Student: I'm studying a nanobody built against a DUF982 domain-containing protein from Mesorhizobium, possibly just one domain of it. Which surface does it cover? Here are the sequences.
Target: MQDKRFDMPVSVALGRSGNTIYKVERVAQAADVLLNRWPAVTGKSHVAARRACLAVLDGIKEASVARAAFVKAAADADILREDDYGRG
Starting nanobody: QVQLVESGGGVVQAGGSLRLSCAASGSILKGNIVAWYRQAPGNVRRLVAAIGSRGRNADYEDSVRGRFTISRDNAENTVSLQMNSLKPEDTAIYYCNVIGGYFLNYPGYGSWGQGTQVTVSS

Tutor: Mostly the faces of two target helices. One runs through Ala28, Ala31, Asp32, Leu35 and Asn36, the other through Arg50, Leu54, Leu57 and Asp58. The target's Met1 and Arg26 lie at the edges. So the surface is a greasy strip with charged and polar groups around it. All residues are numbered straight along each chain, not by an antibody scheme.

On the binder, Ile33 in CDR1 sits against the target's Ala31 and Leu35. In CDR2, Ala50 touches Leu54, Ser53 hydrogen-bonds to Asn36, Asn57 bonds to the backbone of Leu35, and Asp59 forms a salt bridge with Arg50. CDR3 contributes little beyond Ile99 against Met1. Poses and outcomes alike are computed, by comparing interface scores from a structure prediction model, and nothing here has been measured.

Student: The first step changes two neighbours in CDR3, Tyr102→Trp + Phe103→His. What happens?

Tutor: Predicted binding is improved, and this design becomes the template. The old Tyr102 only grazes the target's Arg26, whereas Trp102 lies against Tyr22, Val24, Gln29 and Val33. Position 103 has no lasting contact before or after. Nearby, Gly101 gains a backbone-to-backbone hydrogen bond with Ala28, and Ile99 moves from Met1 to Leu54. Trp's larger aromatic surface probably helps, though the edits were made together and the share of each is unknown.

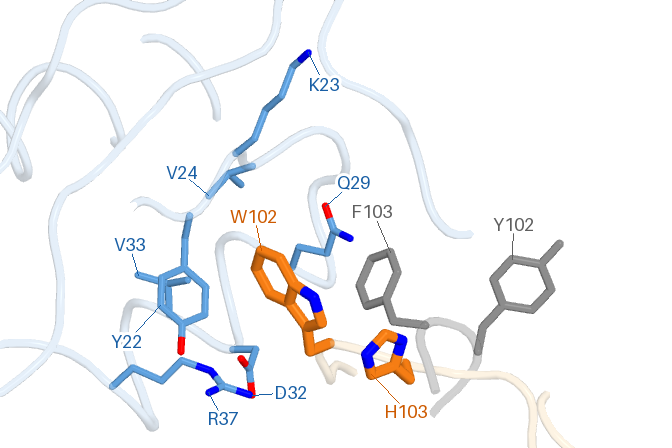
Tyr102→Trp + Phe103→His, with the old side chains gray, the new ones orange, and the target's Tyr22, Lys23, Val24, Gln29, Asp32, Val33 and Arg37 blue. In every panel, a dashed line is a polar contact in that particular model; the text counts only contacts that most of the models share.

Student: Next, Ala50→Val in CDR2, where the small Ala50 faces the target's Leu54. Does a little more bulk matter?

Tutor: Computed binding goes down by a large margin, so the template stays. Val50 still meets Leu54 and even adds Leu35. However, the binder's Asn57 loses both its hydrogen bond to Arg50 and its contact with that side chain. The likely reason is size: the extra bulk may crowd a tight spot and disturb its neighbours.

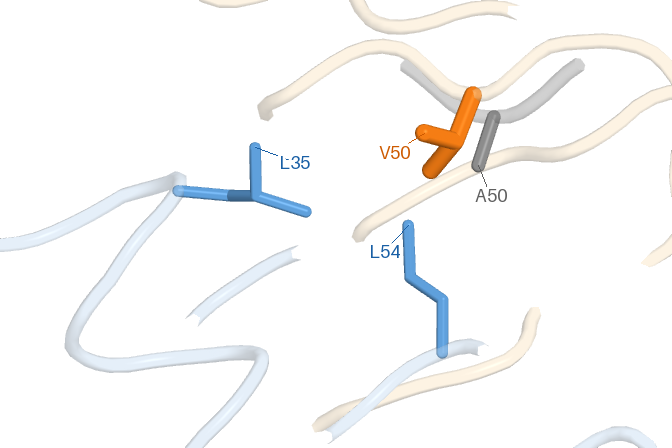
Ala50→Val beside the target's Leu35 and Leu54.

Student: Then Gly101→Leu + Trp102→Pro, both in CDR3. Gly101 holds that backbone bond to Ala28, and Trp102 covers Tyr22, Val24, Gln29 and Val33.

Tutor: Predicted binding is much weaker, and the edits are dropped. The model finds no dependable placement for this variant, so there are no new contacts to read. Proline lacks Trp's broad aromatic surface, which may be part of the loss, but the pair can't be separated.

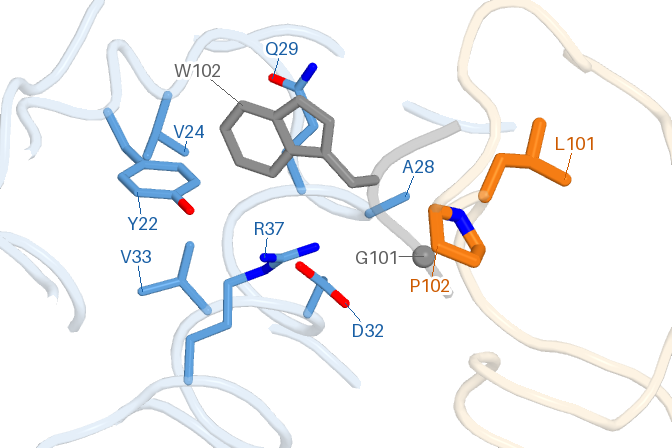
Gly101→Leu + Trp102→Pro, laid onto the earlier design's pose, with the target's Tyr22, Val24, Ala28, Gln29, Asp32, Val33 and Arg37.

Student: What about Gly52→Tyr + Asp59→Gly in CDR2? Gly52 sits close to Leu35 and Asn36 with little real contact, while Asp59 pairs with Arg50 and touches Leu54.

Tutor: This pair is predicted to impair binding severely, and the template is unchanged. Again the modelled pose is too uncertain to interpret. Glycine at 59 has no negative charge to offer the target's Arg50, a plausible cause, but the bulky Tyr52 arrived at the same time.

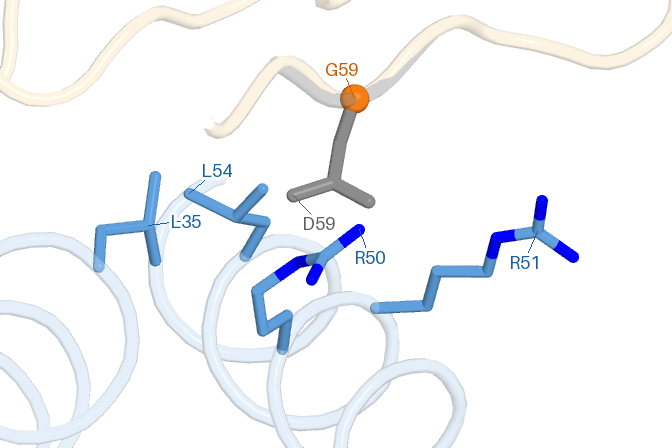
Asp59→Gly, laid onto the earlier design's pose, with the target's Leu35, Arg50, Arg51 and Leu54.

Student: The next step is Gly31→Thr + Gly101→Glu, one edit in CDR1 and one in CDR3. Gly31 lies near Asp32 and Asn36.

Tutor: The modelled interaction gets weaker, so neither edit is kept. Thr31 and Glu101 both lack a steady target contact, and the backbone bond between position 101 and Ala28 is gone. Ile99 also leaves Leu54 and Leu57, and Trp102 leaves Val24. Glu101 may suffer because its charge finds no partner here, though Thr31 could share the blame.

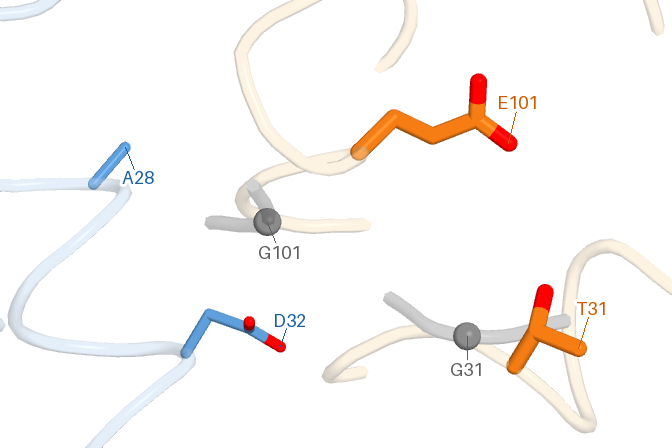
Gly31→Thr + Gly101→Glu near the target's Ala28 and Asp32.

Student: Now a single CDR3 edit, Leu104→His. Leu104 lies at the rim, just reaching Ala28.

Tutor: Predicted binding is essentially unchanged, and the template stays in place. His104 makes only marginal contact too, now with Arg26. Gly101 trades its Ala28 bond for a backbone hydrogen bond to Arg26, and Ile99 lets go of Leu54. A side chain that touches so little probably has little to lose by changing.

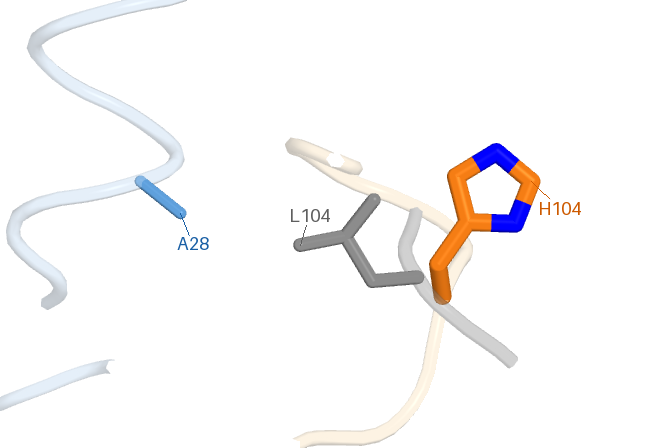
Leu104→His near the target's Ala28.

Student: And Gly31→Ser + Gly52→Met, two glycines in CDR1 and CDR2 that both lie close to Asn36?

Tutor: Computed binding drops sharply, and the template is retained. No trustworthy pose comes out, so the contacts can't say why. Met52 is far larger than glycine, and lack of room is a reasonable suspicion, but Ser31 can't be cleared.

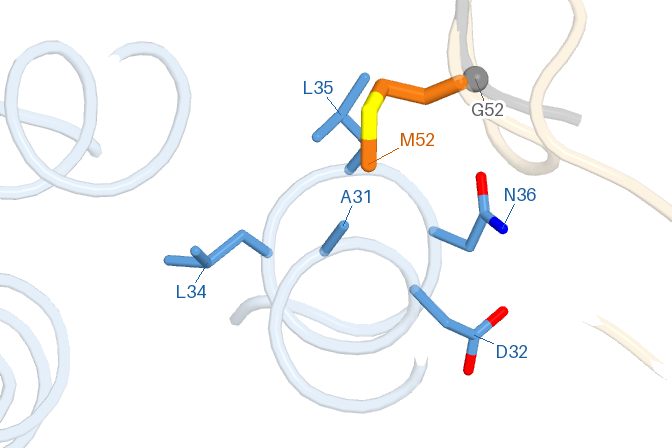
Gly52→Met, laid onto the earlier design's pose, with the target's Ala31, Asp32, Leu34, Leu35 and Asn36.

Student: Asn97→Pro comes next. Asn97 opens the CDR3 stretch and rests on the target's Met1.

Tutor: Binding is predicted to be weaker, and Asn97 remains. Pro97 still touches Met1, while Ile99 swaps Leu54 for Met1 and Leu47 picks up Leu54. With gains and losses this balanced, the contacts don't really explain the drop. Since this edit was made alone, though, the effect belongs to it.

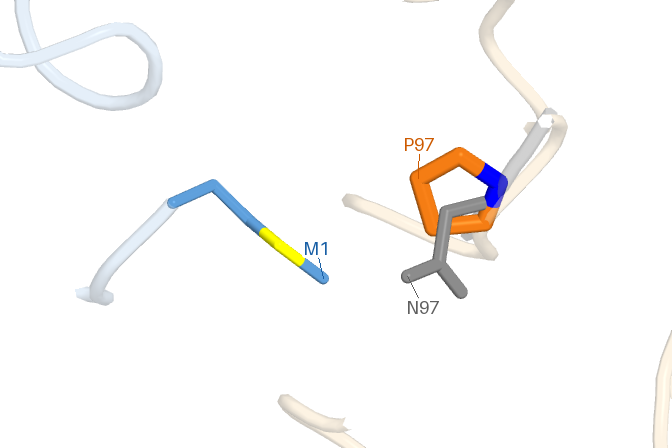
Asn97→Pro beside the target's Met1.

Student: Then Gly52→Asn + Tyr109→Leu. Asn is a modest, polar side chain, and Tyr109, late in CDR3, rests on Met1.

Tutor: Predicted binding is strongly reduced, so the template carries on as before. The model gives no reliable placement. Leucine gives up Tyr109's aromatic ring, and Asn52 adds bulk where there was none. Either could matter, and this step can't tell them apart.

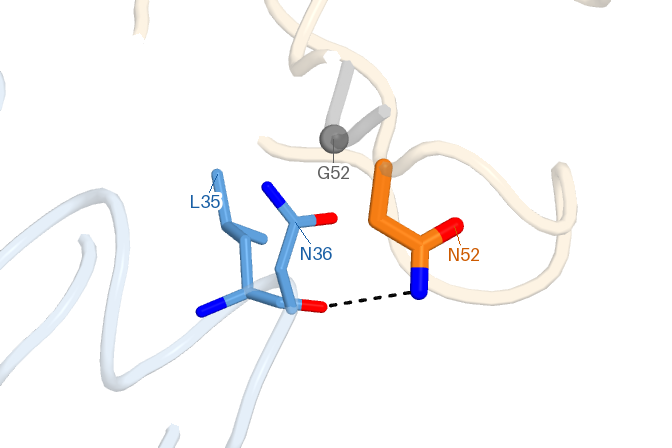
Gly52→Asn near the target's Leu35 and Asn36.

Student: Position 50 returns with Ala50→Leu + Asn97→Ser.

Tutor: The modelled interaction is weaker, and the template holds. Leu50 keeps its contact with Leu54, and Ser97 exchanges Met1 for a hydrogen bond to Gln2. Yet the whole pose shifts: Ile33 leaves Leu35 for Ala28 and Asp32, Arg46 loses Ile60, and the backbone of Ser53 loses its bond to Asn36. Leucine's size may be what pushes the binder over, but Ser97 came along with it.

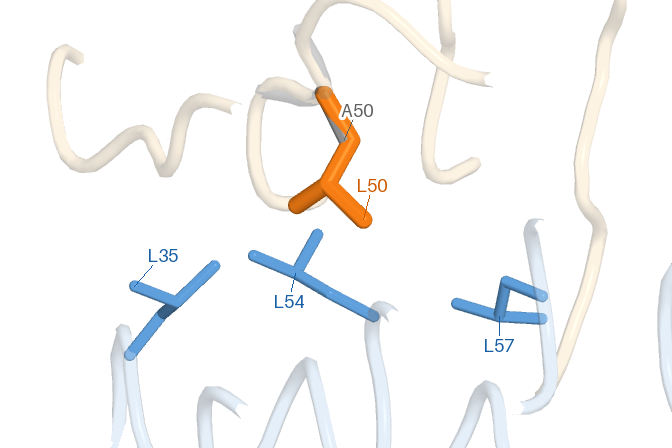
Ala50→Leu, with the old binder laid onto the new pose, and the target's Leu35, Leu54 and Leu57.

Student: How does Ser53→Gly + Gly101→Pro do? Ser53 bonds to Asn36 through both its backbone and its side chain.

Tutor: Predicted binding is reduced, and neither edit goes forward. Gly53 keeps the backbone bond to Asn36 but has no side chain to make the other. Pro101 touches Asp32, while the backbone bond to Ala28 disappears; Asn97 also comes off Met1. Each edit removes a hydrogen bond, which may explain the result without showing which counts more.

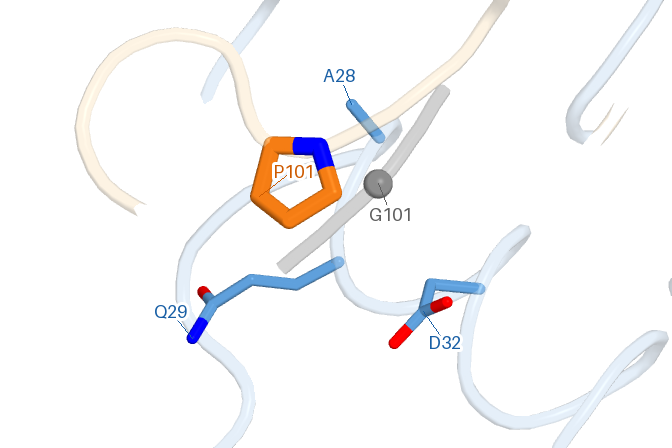
Gly101→Pro near the target's Ala28, Gln29 and Asp32.

Student: Next is Gly100→Met in CDR3. Gly100 only skims Ala28.

Tutor: Computed binding goes up, and this design is the new template. Met100 itself still barely meets Ala28, so the differences lie around it. Trp102 gains a hydrogen bond to Asp32, and the backbone of Gly101 now bonds to Arg26. In return, Arg46 loses Ile60, Asn97 loses Met1 and Ile99 loses Leu54. The benefit is perhaps indirect, through a resettled loop, but the contacts leave that open.

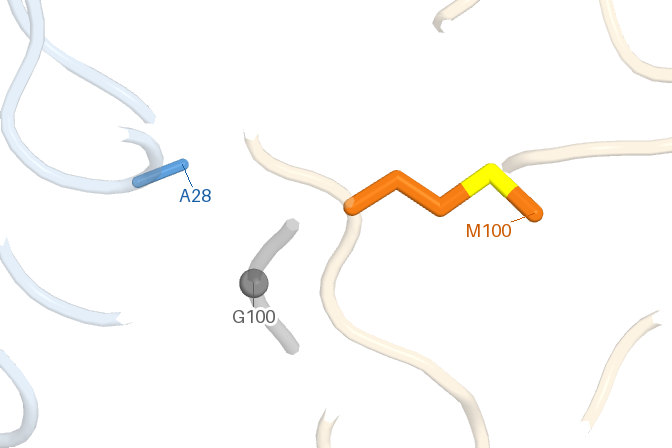
Gly100→Met near the target's Ala28.

Student: On that template, Gly31→Arg + Gly101→Ser. Arg31 would bring a positive charge close to the target's Asp32.

Tutor: The pair is predicted to impair binding, and the template stays. Arg31 finds no steady partner, despite the acidic neighbour. Ser101 keeps the backbone bond to Arg26 and adds contact with Ala28, Gln29 and Asp32. On paper that looks like a gain, so the contacts don't account for the loss.

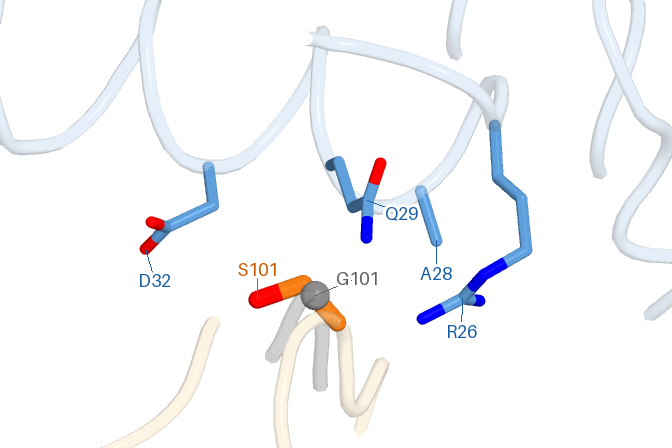
Gly31→Arg + Gly101→Ser, with the target's Arg26, Ala28, Gln29 and Asp32.

Student: And Ser53→Leu + Leu104→Phe, with position 104 now just reaching Arg26?

Tutor: Predicted binding is weaker, so both edits are set aside. Leu53 keeps the backbone bond to Asn36 and rests on that residue, but can't replace the serine side chain's hydrogen bond. Phe104 gains firmer contact with Arg26. A greasy side chain facing polar Asn36 is a likely weakness, although Phe104 isn't ruled out.

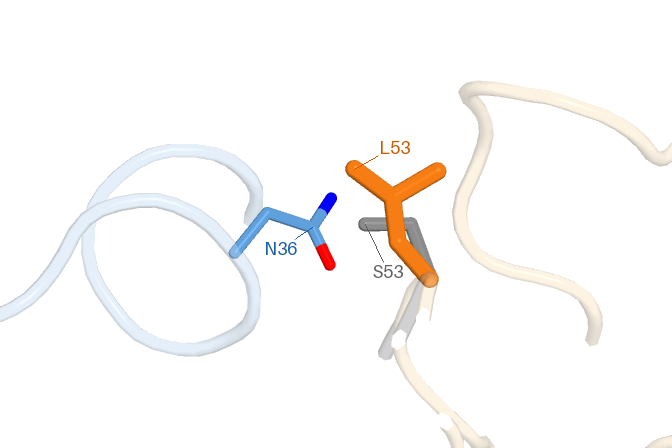
Ser53→Leu near the target's Asn36.

Student: Position 104 again, this time alone: Leu104→Ile.

Tutor: No real change in predicted binding, and the template keeps its leucine. Ile104 sits more firmly against Arg26 than Leu104 does. The two side chains are equally greasy and similar in size, which fits the flat result.

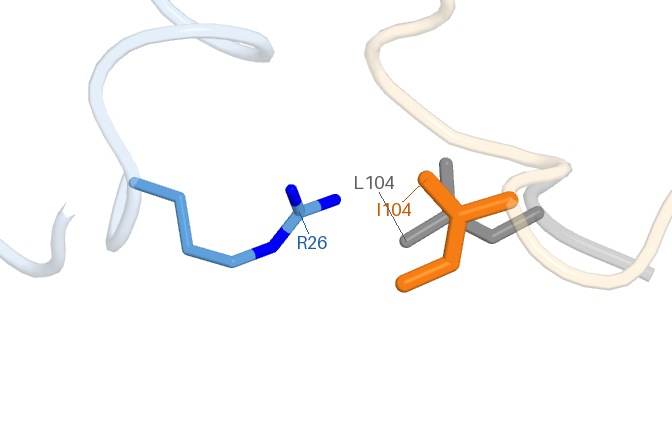
Leu104→Ile near the target's Arg26.

Student: Asp59→Ile replaces the charged partner of Arg50 with a greasy side chain. It could still reach Leu54.

Tutor: Predicted binding is far weaker, and Asp59 stays in the template. The pose can't be trusted, so the new contacts are unknown. Isoleucine can't form the salt bridge with Arg50, and that loss is the likeliest reason. This time the edit stands alone.

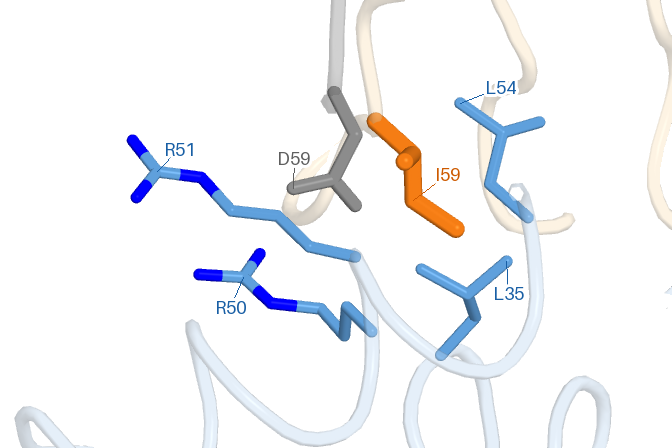
Asp59→Ile near the target's Leu35, Arg50, Arg51 and Leu54.

Student: Now the reverse kind of swap in CDR1, Ile33→Asp, opposite Ala31 and Leu35.

Tutor: The modelled interaction becomes much weaker, and Ile33 remains. There is no dependable pose here either. A negative charge is poorly suited to the nonpolar Ala31 and Leu35, which probably accounts for the drop.

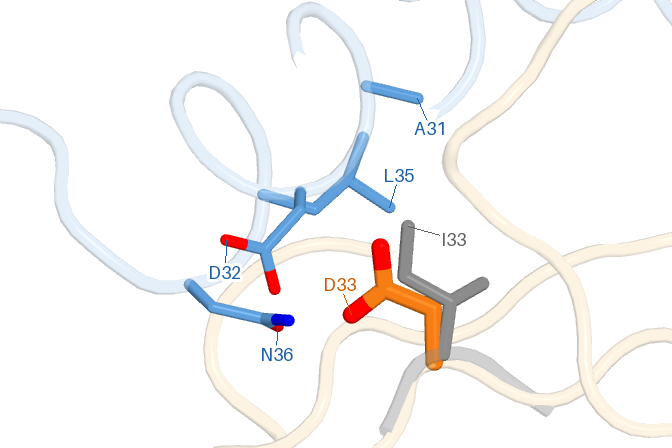
Ile33→Asp, laid onto the earlier design's pose, with the target's Ala31, Asp32, Leu35 and Asn36.

Student: And Gly52→Trp, with no second edit?

Tutor: Computed binding falls steeply, and the template is unchanged. The model can't place this variant with confidence. Trp is the largest side chain, so a shortage of space beside Leu35 and Asn36 is the natural inference.

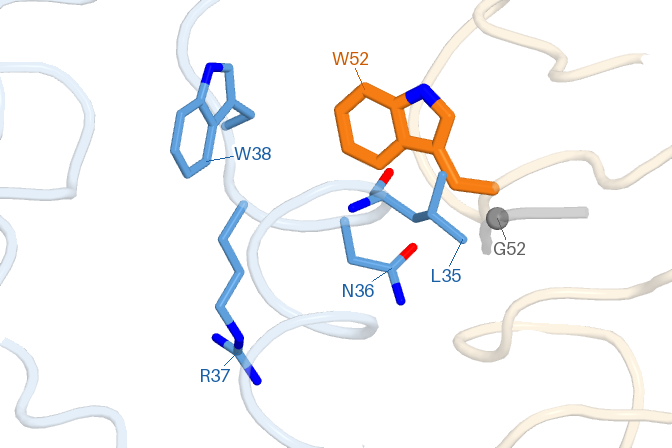
Gly52→Trp near the target's Leu35, Asn36, Arg37 and Trp38.

Student: Which design is best overall, then?

Tutor: The one carrying Tyr102→Trp + Phe103→His and Gly100→Met. Its predicted binding is far stronger than the starting design's, and its modelled interface is confident.
Best design: QVQLVESGGGVVQAGGSLRLSCAASGSILKGNIVAWYRQAPGNVRRLVAAIGSRGRNADYEDSVRGRFTISRDNAENTVSLQMNSLKPEDTAIYYCNVIMGWHLNYPGYGSWGQGTQVTVSS

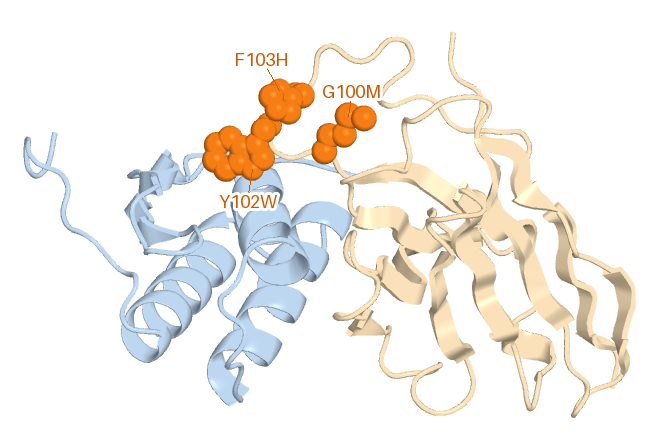
The whole final complex, with the target pale blue, the binder pale orange, and the side chains that differ from the start as orange spheres.

Student: What does this target want from a binder?

Tutor: The predictions favor a greasy centre with well-placed polar anchors. Position 33 needs a nonpolar side chain against Ala31 and Leu35, and a charge there does badly. Position 50 should stay small: valine alone is harmful, and leucine fails in a pair. Position 59 calls for an acid to meet Arg50.

Position 52 favors glycine. Trp alone is very damaging, and Tyr, Met and Asn all fail in pairs. Ser53 is worth keeping for Asn36, and glycine at 31 and 101 looks safest, but every edit at those three positions came with another, so that advice is tentative. So is keeping Tyr109 on Met1.

In CDR3, a broad aromatic at 102 suits the patch around Tyr22, Gln29 and Asp32, though Trp102 arrived with His103. Met100 helps on its own, for reasons the contacts leave unclear. Proline at 97 is best avoided. Position 104 is forgiving, since His and Ile change nothing much.

Asn57 and Leu47 also hold the interface in the model, through Leu35, Arg50 and Asp58, but they were never varied. Nor was the binder's Arg65, which sits near the target's Arg51 with the same charge and remains an open question.